Student: The target is a bacterial DUF7710 domain-containing protein: MSETDFVWVFQGERASFPSAIFSSKKSAVQWIEQHNVSGMLSKYPLDVSVYEWSIASGFFKPRKDDHRTSEFIQSFSSACVEDSQYIDGIAVA

The starting design is a 67-residue minibinder: SDDKLSPKLRHEVKQLMIALAKQGFTADQITEAANEFLRANGVRSLEIEVDVFEENGKVSYTVRPVR

Where do they meet?

Tutor: The binder's first helix lies against target Q11, M40 and D83. Its second strand pairs with the target backbone at S77 and A79, near the target's aromatic F59, F60, F72 and F76. Every structure here, and every gain, loss or tie, is computed rather than measured.

Student: For the first trial, how does K8Q+S60N change binding?

Tutor: It sharply erodes predicted binding, and no reliable placement emerges. Helix residue K8 originally rests against target Q85, while strand residue S60 sits against target F60 and F76 and hydrogen-bonds to the target's F59 backbone. A larger polar amide may fit poorly among those rings, but either mutation could be responsible.

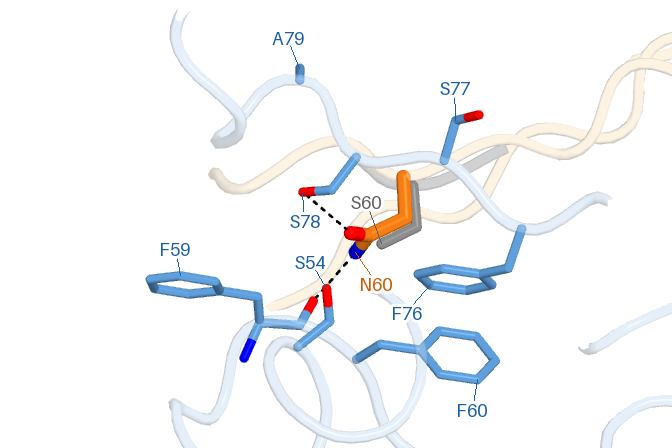
S60N near target F59, F60 and F76, with the old side chain gray, the new one orange and target residues blue. Only one of the repeated predictions is pictured each time, with dashes for its possible hydrogen bonds; the text follows the consensus of the predictions, so the two can differ.

Student: Does P7N+H11F+S60A make the binder stickier?

Tutor: No, it is predicted to be far less sticky, again without a trustworthy arrangement. In the starting helix, P7 and H11 both touch target M40, and P7 also meets target Q11. The mutations change both helix side chains and remove S60's hydroxyl, so their effects can't be separated.

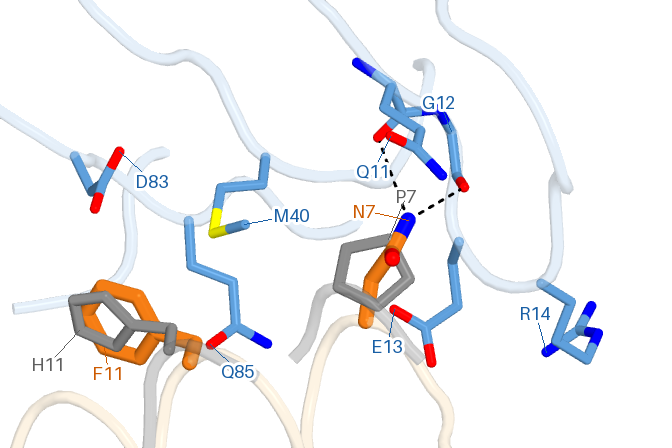
P7N+H11F near target Q11, M40 and Q85.

Student: What would you expect from K14H+F53N+N56H?

Tutor: Expect stronger binding, so this becomes the parent sequence. On the first strand, F53 lay against target F60, H67 and F72; N53 instead hydrogen-bonds to the target's G58 backbone and touches its F59. Binder D51 now meets target F60 and forms a salt bridge with target R63, and binder H11 bonds to target D83. However, H14 loses lysine's bonds to target V81 and D83, and loop residue H56 only grazes target G58, where asparagine made a hydrogen bond. The rearranged strand contacts may outweigh those losses.

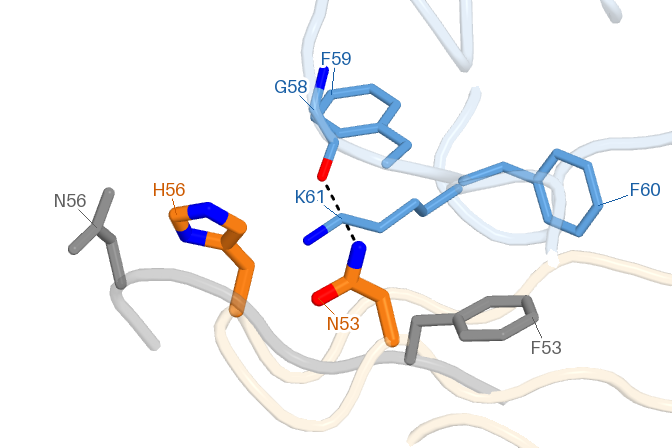
F53N+N56H near target G58, F59 and F60, with the old binder laid onto the new pose.

Student: What does K4Y+H11L do to binding?

Tutor: It greatly weakens predicted binding. In the binder's opening loop, Y4 gains a hydrogen bond to the target's R14 backbone, which lysine hardly reached. But leucine cannot keep H11's hydrogen bond to target D83, and it only brushes target M40. Binder E49 also approaches the similarly charged target D66. Those costs could outweigh the new bond.

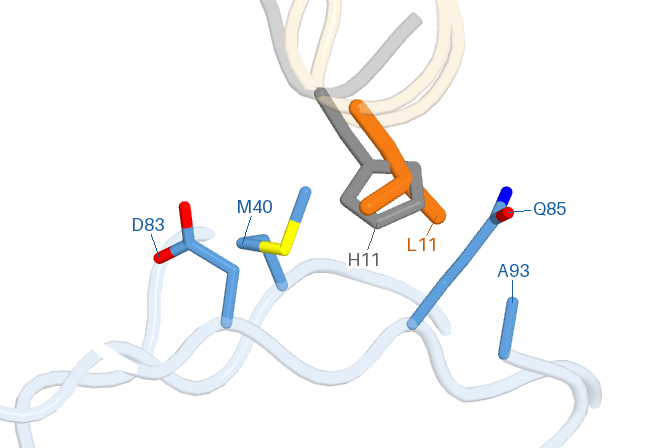
H11L near target M40, D83 and Q85.

Student: Is the binder stickier with E55D?

Tutor: No, about equally sticky in the prediction, and the parent sequence stays. Loop residue E55 has no consistent target partner, whereas the shorter aspartate forms a salt bridge with target K61. If that pair is exposed, water may compete well enough to cancel the benefit.

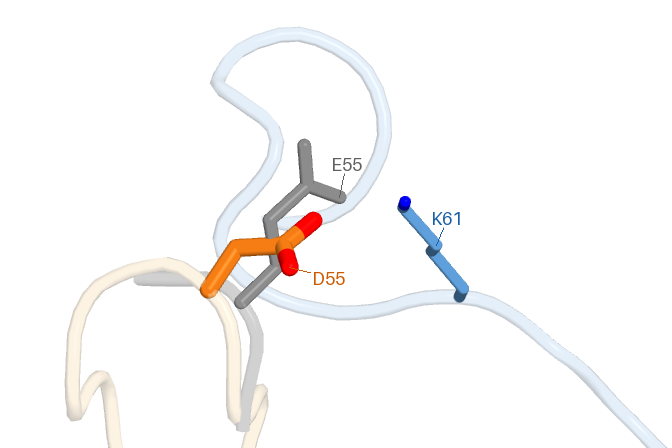
E55D beside target K61.

Student: What should I expect with R10Q+V59E+R64K?

Tutor: Expect much weaker binding, with no dependable model of the complex. In the parent sequence, helix residue R10 skims target S42 and Y44, and strand residue R64 touches target E71. Binder V59 both pairs with and rests against target A79. Glutamate puts a charge there and favors strands less than valine, which makes it a suspect, though an unproven one.

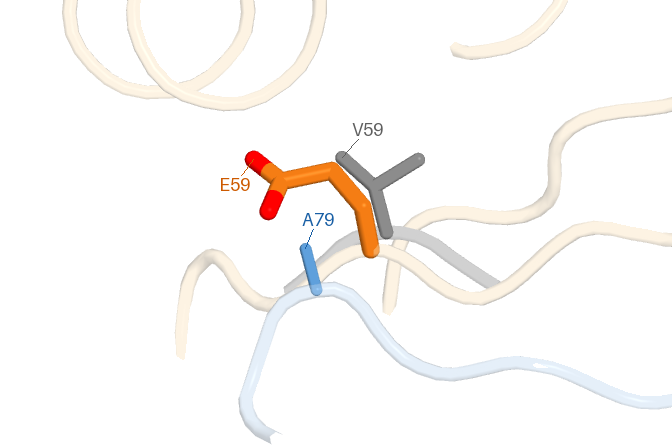
V59E beside target A79.

Student: How does K4Y alone affect binding?

Tutor: It erodes predicted binding. Lysine only skims target R14, A15 and S16, and tyrosine here does no more than graze R14 and A15. The ring finds no firm hold, but these faint contacts don't explain the decline.

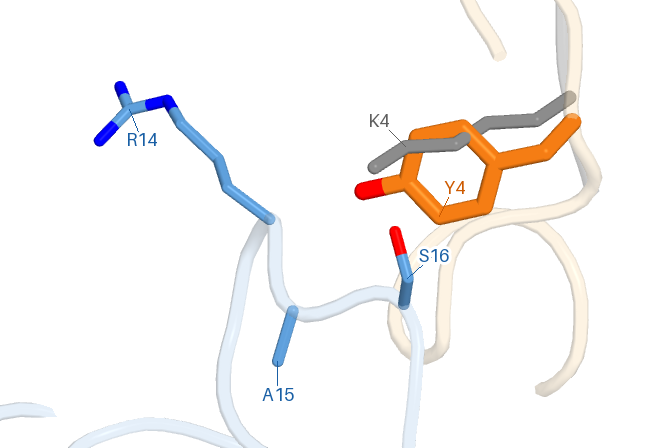
K4Y near target R14, A15 and S16.

Student: Does H14K make it stickier?

Tutor: Yes, it is predicted to be stickier, and it becomes the parent sequence. The restored helix lysine keeps histidine's contact with target A79, and regains a hydrogen bond to the target's V81 backbone and a salt bridge with its D83. A long, positive side chain seems to suit that acidic spot. Binder R10 and R64 also gain hydrogen bonds to target Q11 and S75, respectively. This suggests that the earlier triple mutation gained despite K14H.

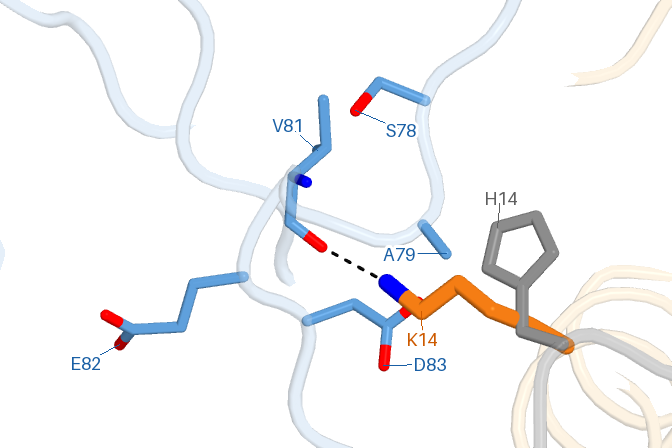
H14K near target A79, V81 and D83.

Student: What would you expect of K4Y+R10F+T62V?

Tutor: Weaker binding, likely. Y4 reaches target E13 and R14, but F10 trades arginine's hydrogen bond to target Q11 for contact with target M40. On the second strand, V62 touches target F72 and S75 just as threonine did, yet neighboring V63 loses its backbone pairing with target S75. The lost hydrogen bonds may count for more than the added aromatic contact.

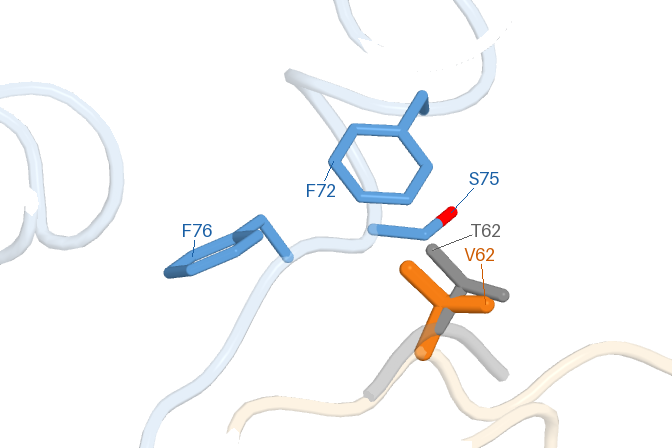
T62V near target F72, S75 and F76.

Student: How does K4Y+P7F change binding?

Tutor: Predicted binding falls steeply. F7 keeps proline's contacts with target Q11 and M40 and spreads onto target G12, E13 and G39, while Y4 bonds to the target's R14 backbone. However, binder R10 loses its bond to target Q11, and binder V63 its pairing with target S75. A bulky ring near the start of the helix may shift the whole binder.

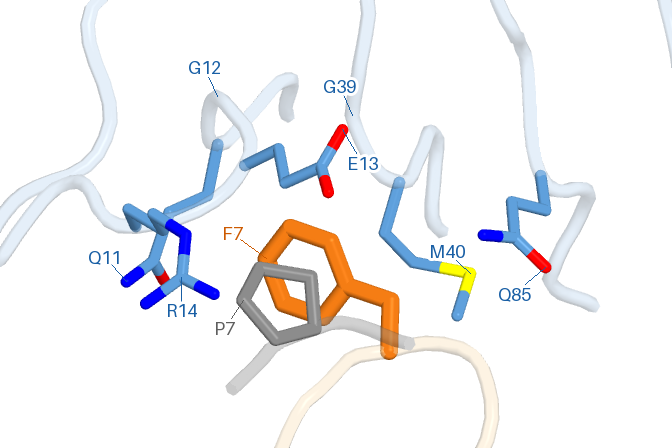
P7F near target Q11, G12, E13 and M40.

Student: Does H11L by itself make it stickier?

Tutor: No, the prediction is about level, so it isn't kept. Histidine bonds to target D83 and leans on target Q85, while leucine hardly reaches either. The hydrogen bonds from binder R10 and R64 disappear too. H11 therefore looks dispensable here, unlike what K4Y+H11L suggested, perhaps because binder K14 now holds target D83.

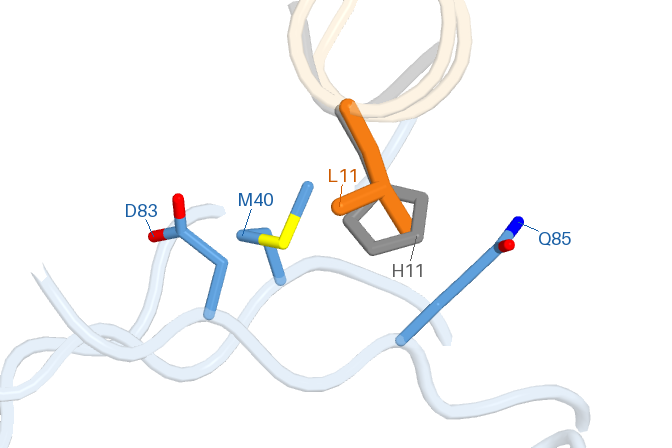
H11L near target M40, D83 and Q85.

Student: What would you expect if I18L+D51Q were applied?

Tutor: Expect far weaker binding. Helix residue L18 touches target A79, as isoleucine did. Q51 keeps contact with target F60 and adds target F72, but the neutral amide gives up the salt bridge with target R63. Binder N53 also comes away from target F59. The lost charge, the disturbed strand or leucine's different shape could each contribute.

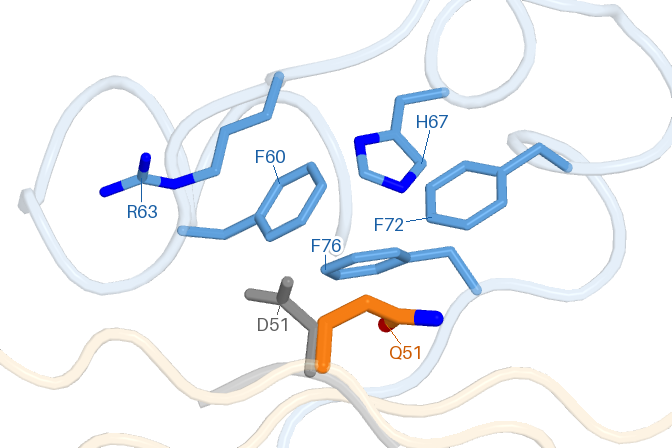
D51Q near target F60, R63 and F72.

Student: How about binding with K14F+I18F+T62I?

Tutor: It drops heavily in the prediction, and no convincing pose remains. Phenylalanine cannot make K14's bonds to target V81 and D83, and rings at both 14 and 18 may crowd target A79. T62I also adds bulk where threonine met target F72 and S75. Losing lysine fits the H14K result, though this trial doesn't isolate it.

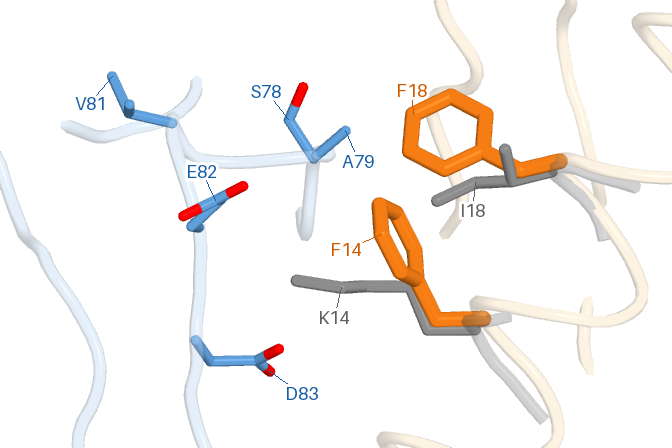
K14F+I18F near target A79, V81 and D83.

Student: Is S60H+Y61T any stickier?

Tutor: No, it is modelled as much less sticky. H60 adds hydrogen bonds to target S78 and the target's F59 backbone. T61 keeps the strand pairing with target S77 and adds another bond to it, but loses tyrosine's packing against target S77 and S78. Binder R10 and R64 lose their hydrogen bonds as well. The new bonds may not repay crowding at 60 or the missing ring at 61.

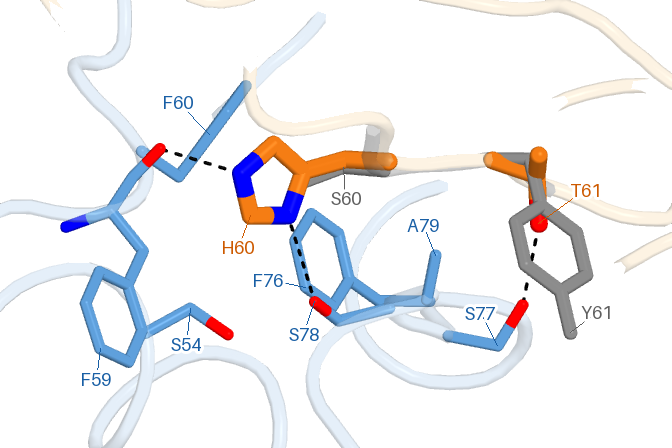
S60H+Y61T near target F59, F60, S77 and S78.

Student: What would you expect from D51S+K58D?

Tutor: Expect roughly unchanged binding, and the parent sequence stands. S51 still touches target F60 but has no salt bridge with target R63. On the second strand, D58 meets target F59 and C80 as lysine did, despite the reversed charge. Unless the mutations offset each other, neither charge is essential, so the missing salt bridge alone probably doesn't explain I18L+D51Q.

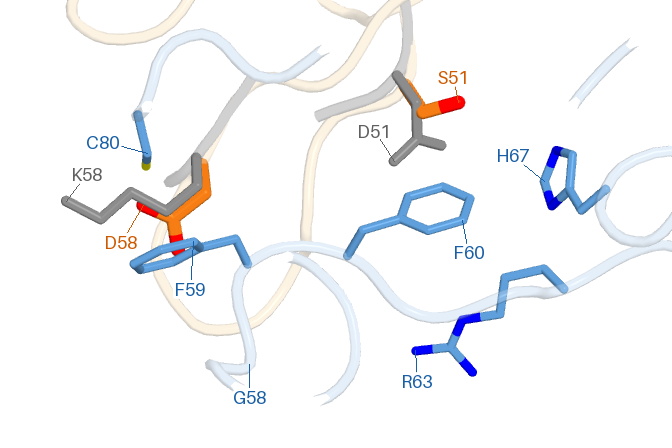
D51S+K58D near target F59, F60, R63 and C80.

Student: How does I18F+S60V+R64N alter binding?

Tutor: It erodes predicted binding severely. F18 loses isoleucine's contact with target A79. V60 adds target F59 and S78 to serine's contacts, while N64 keeps a hydrogen bond to target S75 but leaves target F72. Every replacement of S60, smaller or larger, has accompanied a large drop. Serine's size and hydroxyl together may suit that spot, although it never changes alone.

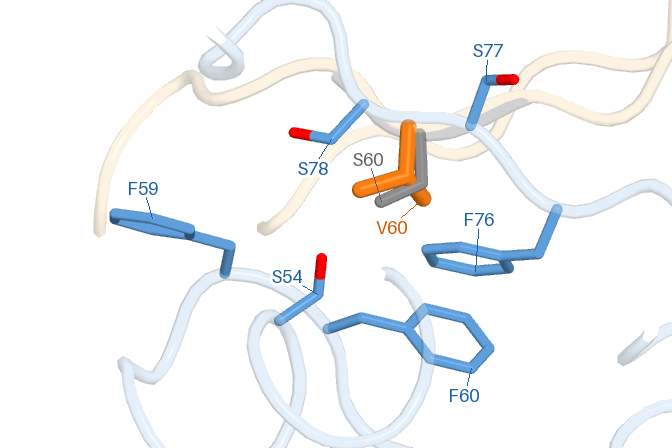
S60V near target F59, F60, F76 and S78.

Student: Does K4Y+H56T make the binder stickier?

Tutor: Yes, stickier by prediction, and both mutations are kept. Where K4 had no stable partner, Y4 lies against target R14 and A15 and hydrogen-bonds to the backbone of both. T56 bonds to the target's G58 backbone, which histidine only grazed. Binder R64 loses its bond to target S75. Both loops now appear anchored, but credit is uncertain: K4Y alone hurt an earlier parent sequence, and H56T is never tried alone.

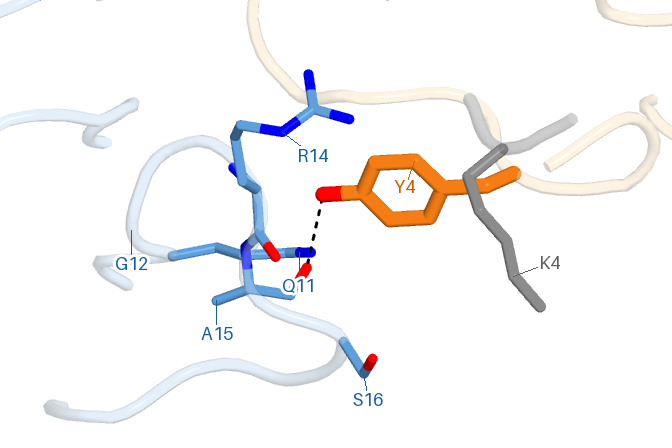
K4Y near target R14, A15 and S16.

Student: Which design comes out best overall?

Tutor: That last one, which differs from the start by K4Y+F53N+N56T and has a confidently modelled interface with far better predicted binding: SDDYLSPKLRHEVKQLMIALAKQGFTADQITEAANEFLRANGVRSLEIEVDVNEETGKVSYTVRPVR

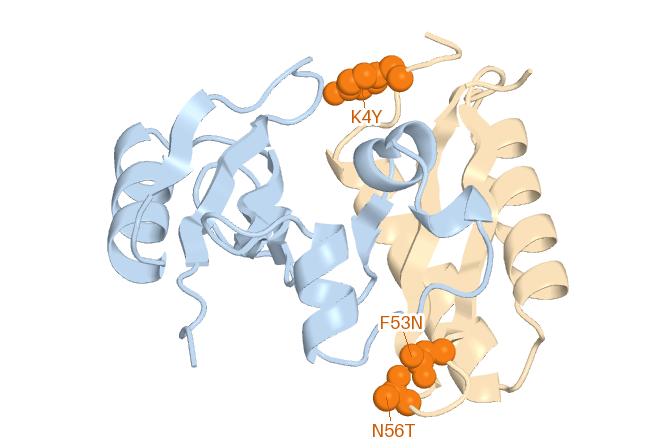
The whole final complex, with the target pale blue, the binder pale orange and side chains that differ from the start as orange spheres.

Student: So what does this target want from a binder?

Tutor: The predictions favor a strand in which binder V59, Y61 and V63 pair with the backbone of target A79, S77 and S75, with a small serine at 60 against target F60 and F76. On the helix, the clearest preference is lysine at 14, reaching target V81 and D83. Compact P7 against target Q11 and M40, and I18 against target A79, also look worth keeping.

Small polar residues at binder 53 and 56 appear to suit the target's G58 backbone, and tyrosine at 4 may help beside target R14 and A15, though its only gain comes with T56. Binder positions 11, 51, 55 and 58 tolerate at least some changes.

The predictions discourage phenylalanine at 7, 10, 14 or 18, a charge at 59, and replacing S60 or Y61, though all those warnings come from combined mutations. Above all, they argue against adding contacts at the expense of the strand pairing or K14's bonds.